User: The target is a HIT domain-containing protein: MTTFQLHPQLLAECHQLGRLSHCQLLLHKNAAVLWFILVPDTEITDLLELPPEEAQAVLEECRQVARYIKQQAGYAKINFGAIGNLVPQLHLHVIGRRPEDPCWPQPVWGHLKAQEGYADRDIAAIKTAVLEVGE

The starting binder is a nanobody, numbered sequentially: EVQLVESGGGLVQAGGSLRLFCAASGFNVSGYSSAWLRQAPGKRREWVALITKDNITAYADSVKDRFTISRDNAKNTVSLQMNSLKPEDTAIYFCARIRDLMIQLWGQGTQVTVSS

The two are predicted to dock like this:
């Protein structure tokens, strides 16, 4: 059992969907975009400094989320990033994007003004669909 | 008009205390996470303390147990109580509003100088 804890700001802004093999899977609360965040169980703060085997495993879980976004949720574009300037705990953004979203073609960071919530049933459906897609 | 204004900075002896205030206008602090950051001369701006909209707090290791962040929704302010001050705490202190894992709004900062 790990003593890993999520940063308070991640907890404040996200629904916790559950755990994959290497990452805690989060869903950002603003339903205006389909915005997942993966938090690897590590004290390392930059993805590109992870040991290669860990980085590969983490990225495969990001790919699992991306497959859900494209194939089941119907988005044509993924935005992917790791910023970490405010929240230094390593967290990876996997975001479904489409021309209809509120800030297309801008990145969500700094440009997303609309705010929407998820219904509980929608969160549960997303959780099931994403976690059951995993290998 | 949306803004944050810091106050309460000044010169203080090592071991002393100081309380910083951040007054918000144009929005309610209760709906956002807030943070204090600081920038010492020649150094990068670093986070110091965070209070979430749900009153969960977090602190940088260098200030833990010495600094306390709080929010007063009735006065629409965020505060930083700084105790046991060290010369290393000398910096400009900034208040920030946080949403979408980003700082959306900064104050102008208030200077804190801790003499030895």
């Amino acid at each position: 059992m790990t003593t890993f804890q999520l940063h308070p700001q991640l907890l404040a802004e996200c629904h916790q969907l559950g755990r994959l093999s290497h990452c805690q899977l989060l869903l950002h609360k603003n339903a205006a975009v389909l915005w997942f965040i993966l938090v690897p169980d590590t004290e390392i703060t930059d993805l590109l400094e992870l040991p290669p085997e860990e980085a590969q495993a983490v990225l495969e879980e990001c790919r699992q989320v991306a497959r859900y976004i494209k194939q089941q949720a119907g988005y044509a574009k993924i935005n992917f990033g790791a910023i970490g300037n405010l929240v230094p705990q390593l967290h990876l953004h996997v975001i479904g994007r489409r021309p209809e979203d509120p800030c297309w073609p801008q990145p969500v960071w700094g440009h997303l003004k609309a705010q929407e919530g998820y219904a509980d049933r929608d969160i549960a459906a997303i959780k099931t669909a994403v976690l059951e897609v995993g290998e | 008009e949306v803004q944050l204004v810091e106050s309460g900075g000044g010169l203080v002896q090592a071991g002393g205390s100081l309380r910083l205030f951040c007054a918000a206008s144009g929005f309610n602090v209760s709906g956002y996470s807030s943070a204090w950051l600081r920038q010492a001369p020649g150094k990068r701006r670093e986070w110091v303390a965070l209070i979430t909209k749900d009153n969960i707090t977090a602190y940088a290791d260098s200030v833990k147990d010495r600094f306390t962040i709080s929010r007063d929704n009735a006065k629409n302010t965020v505060s930083l109580q700084m105790n046991s001050l060290k010369p290393e705490d000398t910096a400009i202190y900034f208040c920030a509003r946080i949403r979408d894992l980003m700082i959306q709004l900064w104050g102008q900062g208030t200077q804190v100088t801790v003499s030895s």

Model: Every structure and binding outcome here comes from prediction, not from measurement.

User: Round 1 makes R99N and L101Y in the binder's CDR3. R99 hydrogen-bonds to the target's L112 backbone and touches Q115; L101 lies against target Q9, L10 and E13. What's the binding outcome?

Model: A large predicted reduction. No reliable bound arrangement emerges. Tyrosine may be too bulky for the leucine's place, but either mutation could be responsible.

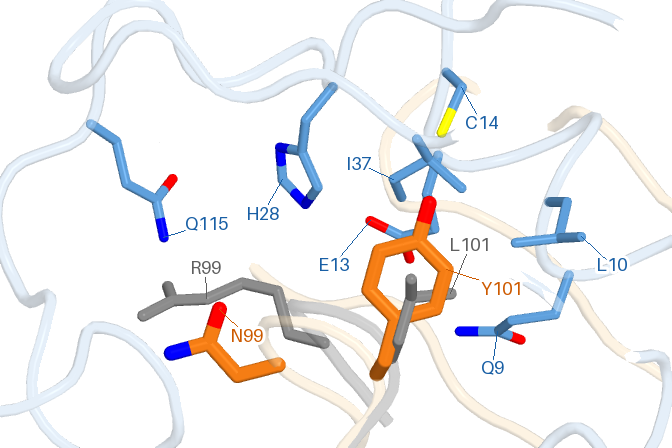
R99N and L101Y near target Q9, L10, E13 and Q115, with old side chains gray, new ones orange and target residues blue. In every panel, a dashed line is a polar contact in that particular model; the discussion ignores those that don't recur across predictions.

User: Round 2 pairs L101Y with D100R. Binder D100 touches target W35, and its backbone hydrogen-bonds to target E13. What happens to binding?

Model: It probably deteriorates sharply, with no dependable placement of the nanobody. Arginine would seem to suit the acidic E13, so suspicion falls on the recurring L101Y, though neither mutation is isolated.

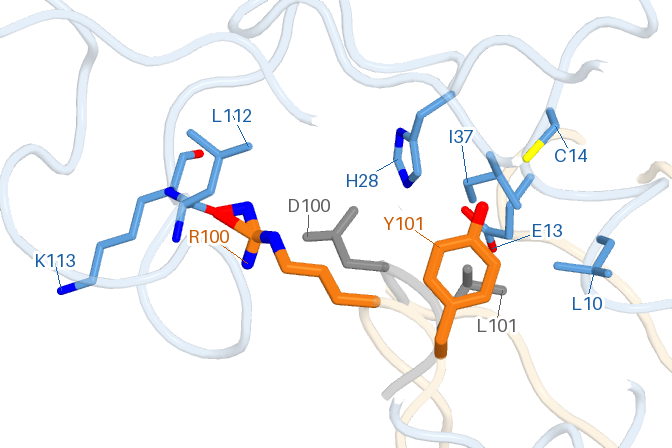
D100R and L101Y near target L10, E13 and H28.

User: Round 3 combines R99Y with T52Q in CDR2, where T52 rests against target P8 and A12. Can this be regarded as beneficial?

Model: No, it is predicted to be strongly detrimental. The complex is too uncertain to interpret, although the longer glutamine might crowd that target helix.

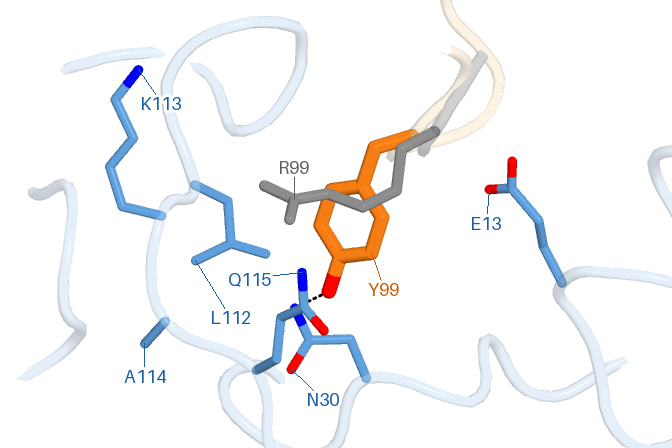
R99Y near target L112, K113 and Q115.

User: Round 4 tries R99L with K53Y. Binder K53 only grazes target A12. What's the outcome?

Model: No meaningful predicted shift, so the parent sequence stays. Y53 rests on target A12 and hydrogen-bonds to its backbone and to K29, while L99 loses the bond to target L112. Gain and loss may cancel.

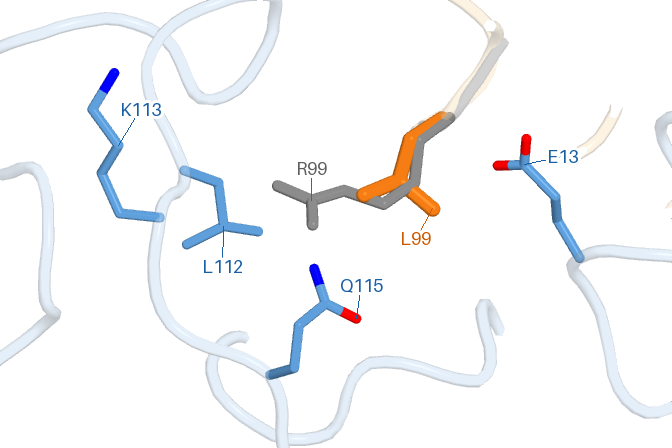
R99L near target E13, L112 and Q115.

User: Round 5 makes T52L and K53F, both beside target A12. What happens to binding?

Model: It probably falls steeply. No trustworthy complex appears, so contacts cannot show why; two bulky hydrophobic residues may fit poorly beside this helix.

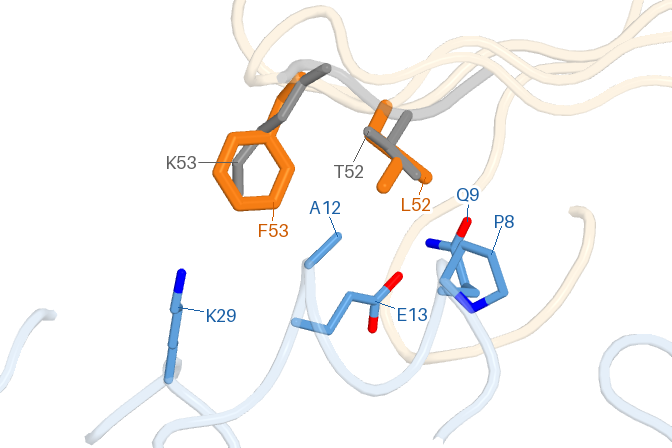
T52L and K53F near target P8, A12 and K29.

User: Round 6 brings N28T and M102W. N28 in CDR1 has no consistent target contact, while M102 in CDR3 leans on target W109. Is this beneficial?

Model: Yes, predicted binding improves, and both mutations enter the parent sequence. W102 touches target I83 and G110 as well as W109, while T28 still lacks a partner. The broad indole ring plausibly covers this hydrophobic patch better than methionine, though its effect is not isolated.

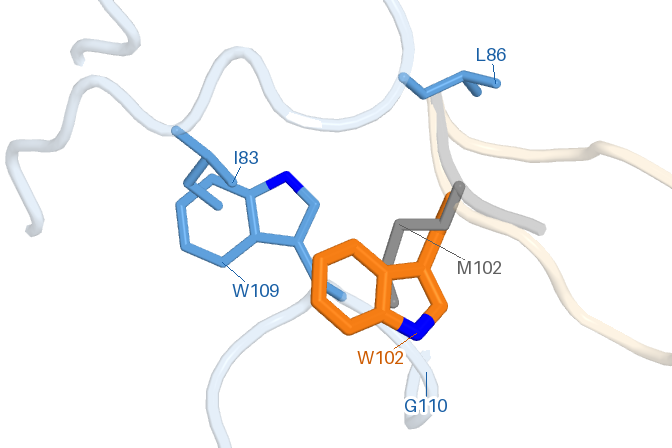
M102W near target I83, W109 and G110.

User: Round 7 makes I98T and D100N in CDR3. I98 touches target Q9 and L86, and D100 sits near the like-charged target E13. What's the binding outcome?

Model: A predicted reduction. T98 hydrogen-bonds to target Q9 and N100 to target N30, but binder R99 loses its bond to the L112 backbone. Removing an apparent repulsion and adding hydrogen bonds does not guarantee a gain.

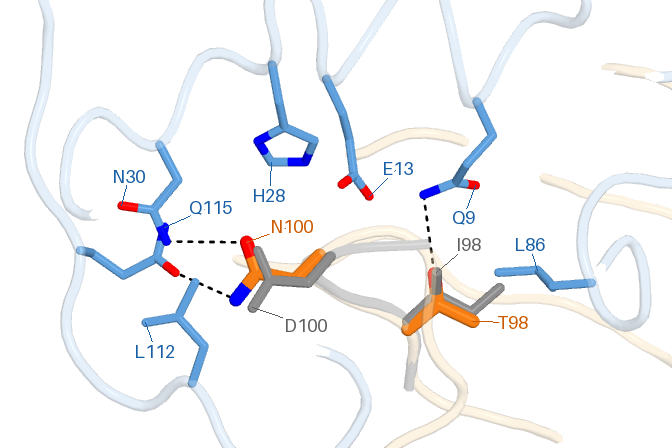
I98T and D100N near target Q9, E13, N30 and L86.

User: Round 8 pairs I98T with A58G in CDR2, where A58 touches target P8. What happens to binding?

Model: It probably improves, and both mutations join the parent sequence. G58 only brushes P8, and T98 retains target L86. Framework W47 now lies against target H7 and P8 and hydrogen-bonds to Q9, while binder S33 and T52 loosen their hold on that helix. The smaller side chains may let the nanobody settle differently, bringing W47 into reach.

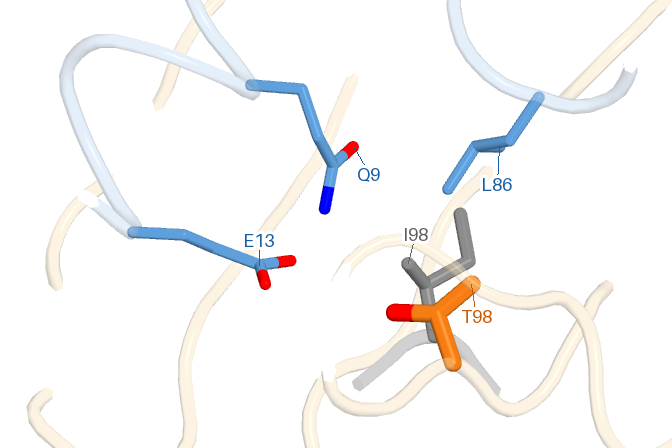
I98T near target Q9, E13 and L86.

User: Round 9 tries R99E and D100N. R99 now bonds to the target's L112 and K113 backbones; D100 meets target E13, H28, N30 and W35. Can this be considered beneficial?

Model: No, it is predicted to be inconsequential, and the parent sequence stays. E99 hydrogen-bonds to target Q115 instead, while N100 picks up the L112 backbone, perhaps compensating for the arginine.

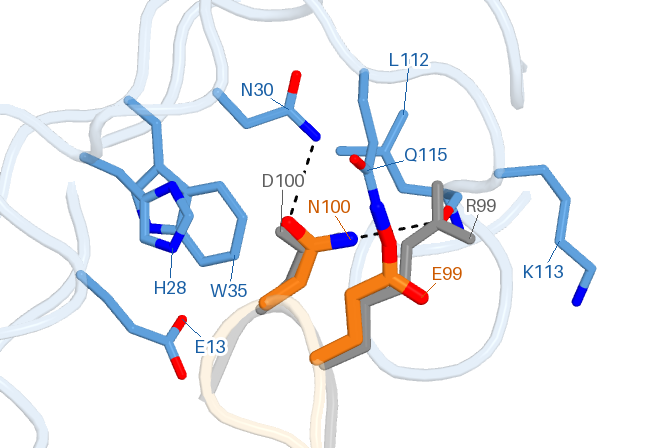
R99E and D100N near target N30, L112 and Q115.

User: Round 10 combines D100N with G31D, at a CDR1 position without lasting target contact. What's the outcome?

Model: A reduction in predicted binding. D31 finds no steady partner, and N100 keeps the aspartate's contacts while adding a bond to the target's L112 backbone. The contacts do not explain the decline.

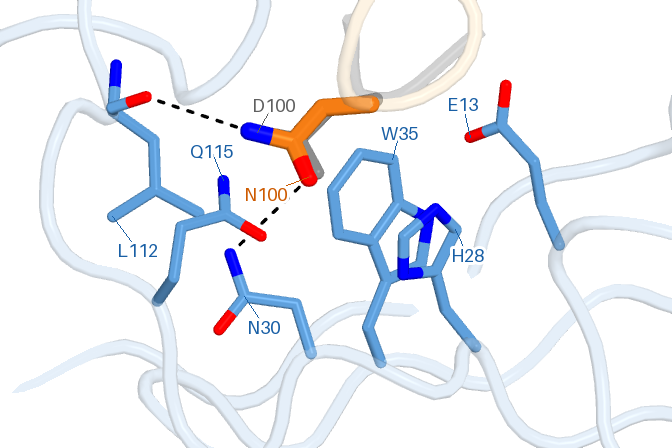
D100N near target H28, N30, W35 and L112.

User: Round 11 makes R99K and I103V in CDR3. R99 holds the target backbone at L112 and K113, and I103 rests on target L86. What happens to binding?

Model: It probably improves, and both mutations pass into the parent sequence. K99 hydrogen-bonds to the target's L112 and A114 backbones and to Q115. V103 and binder T98 now only skim L86. Lysine's flexible, charged tip may suit this loop's oxygen atoms well enough to outweigh the lost packing, though valine could also contribute.

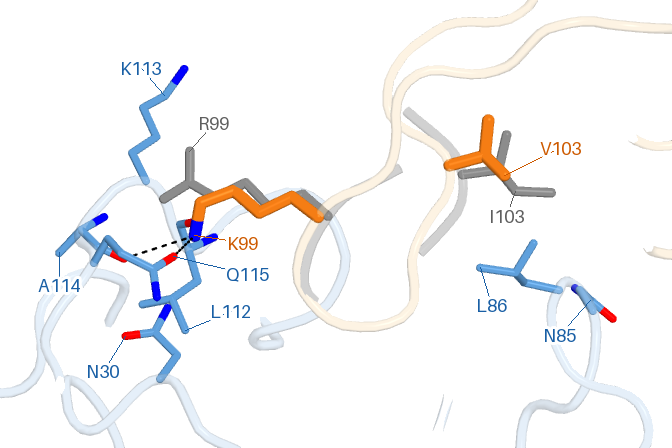
R99K and I103V near target L86, L112, A114 and Q115.

User: Round 12 pairs D100N with S33H in CDR1, where S33 no longer has a steady target contact. Is that beneficial?

Model: No, it is predicted to be detrimental. H33 reaches target E13 and N100 bonds to the L112 backbone, but binder K99 loses its bonds to L112, A114 and Q115. Asparagine may compete with lysine for this target loop.

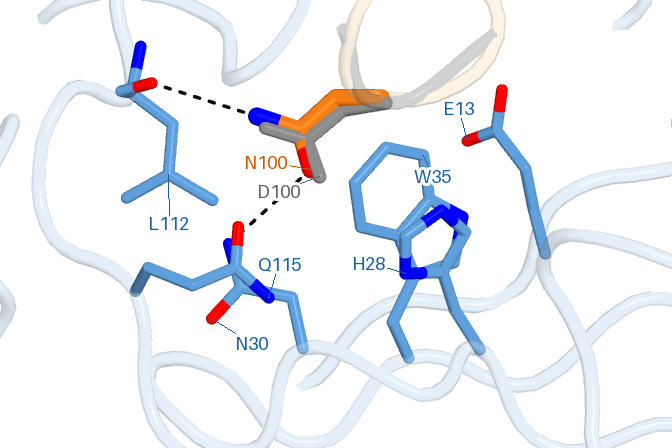
D100N near target E13, L112 and Q115.

User: Round 13 puts D100N with S34M, at another CDR1 position lacking regular target contact. What's the binding outcome?

Model: A large predicted reduction. M34 gains no steady contact. N100 again takes the target's L112 backbone, and K99 trades target L112 and A114 for K113. That fits competition, but leaves the size of the drop unexplained.

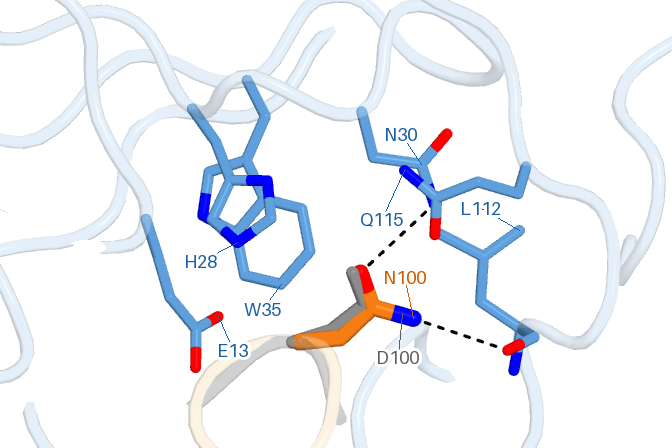
D100N near target H28, W35 and L112.

User: Round 14 tries D100N with T52D. Binder T52 now only grazes target A12. What happens to binding?

Model: It probably deteriorates. D52 remains marginal at A12, while N100 bonds to target L112 and K99 again shifts to target K113. The same loop rearrangement may be the cost.

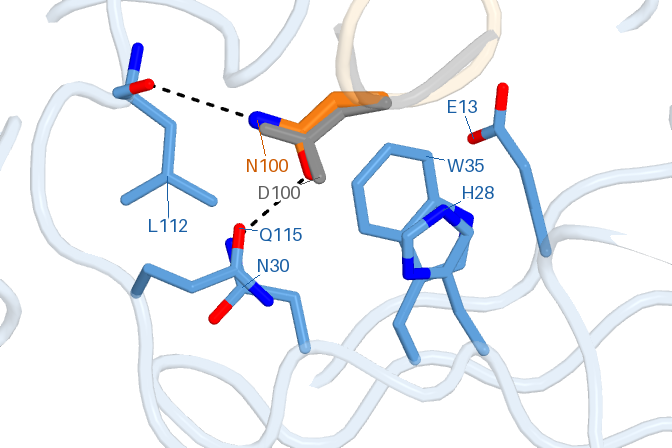
D100N near target N30, W35 and L112.

User: Round 15 makes T98L and W102I. T98 lightly touches target Q9 and L86; W102 covers target I83, W109 and G110. Can this be regarded as beneficial?

Model: No, it is predicted to be highly detrimental, with no credible bound arrangement. Isoleucine probably cannot cover the patch as tryptophan does, although L98 may share the blame.

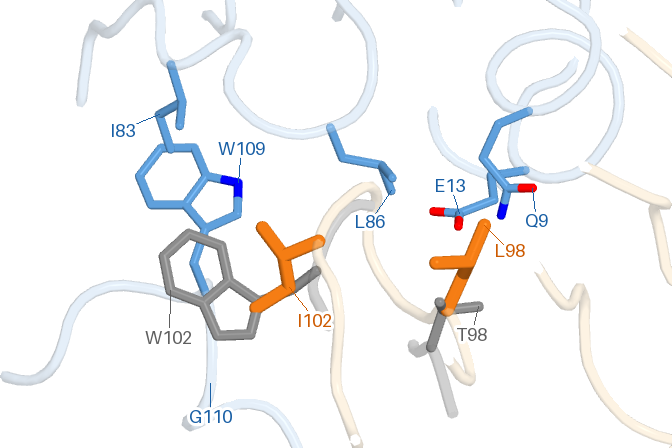
T98L and W102I near target Q9, I83, L86 and W109.

User: Round 16 combines D100N with Q104A in CDR3, where Q104 has no consistent target contact. What's the outcome?

Model: A large predicted reduction. A104 has no steady partner either. N100 bonds to target L112 and T98 to target Q9, but K99 loses its bonds to the target loop. That loss plausibly hurts, though it does not fully explain so steep a fall.

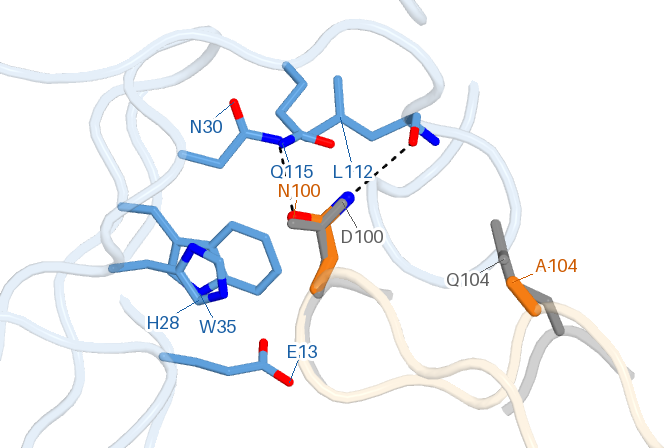
D100N and Q104A with target E13, N30, L112 and Q115.

User: Which design comes out best, and what does this target want from a binder?

Model: The round 11 design, carrying N28T, A58G, I98T, R99K, M102W and I103V, is predicted to bind far better than the start, with a confidently modelled interface: EVQLVESGGGLVQAGGSLRLFCAASGFTVSGYSSAWLRQAPGKRREWVALITKDNITGYADSVKDRFTISRDNAKNTVSLQMNSLKPEDTAIYFCARTKDLWVQLWGQGTQVTVSS

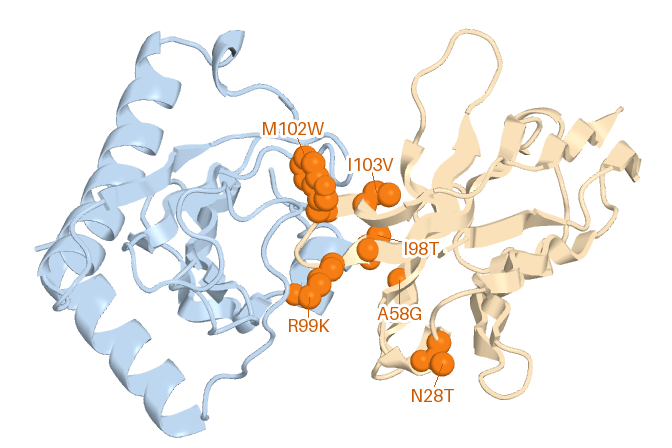
The whole final complex, with the target pale blue, the binder pale orange and side chains that differ from the start as orange spheres.

The predictions favor an interface centered on binder positions 99 to 102: lysine at 99 to hydrogen-bond with the target loop from L112 to Q115, aspartate at 100 against target H28, N30 and W35, leucine at 101 against target Q9, L10, E13 and H28, and a broad aromatic tryptophan at 102 over target I83, W109 and G110. The backbones of D100 and L101 both hydrogen-bond to target E13.

Around that core, they favor hydrophobic support from binder W47 and L50 near target P8 and Q9, and from binder L37 on target L86, with small residues at binder positions 58 and 98.

They disfavor the pairs containing tyrosine at 101, isoleucine at 102 or a replacement for T52, although mutations always come two at a time, so individual blame is an inference. They also favor keeping D100 despite the nearby negative charge of target E13: no pair containing D100N improves predicted binding, and with lysine at 99, every such pair reduces it.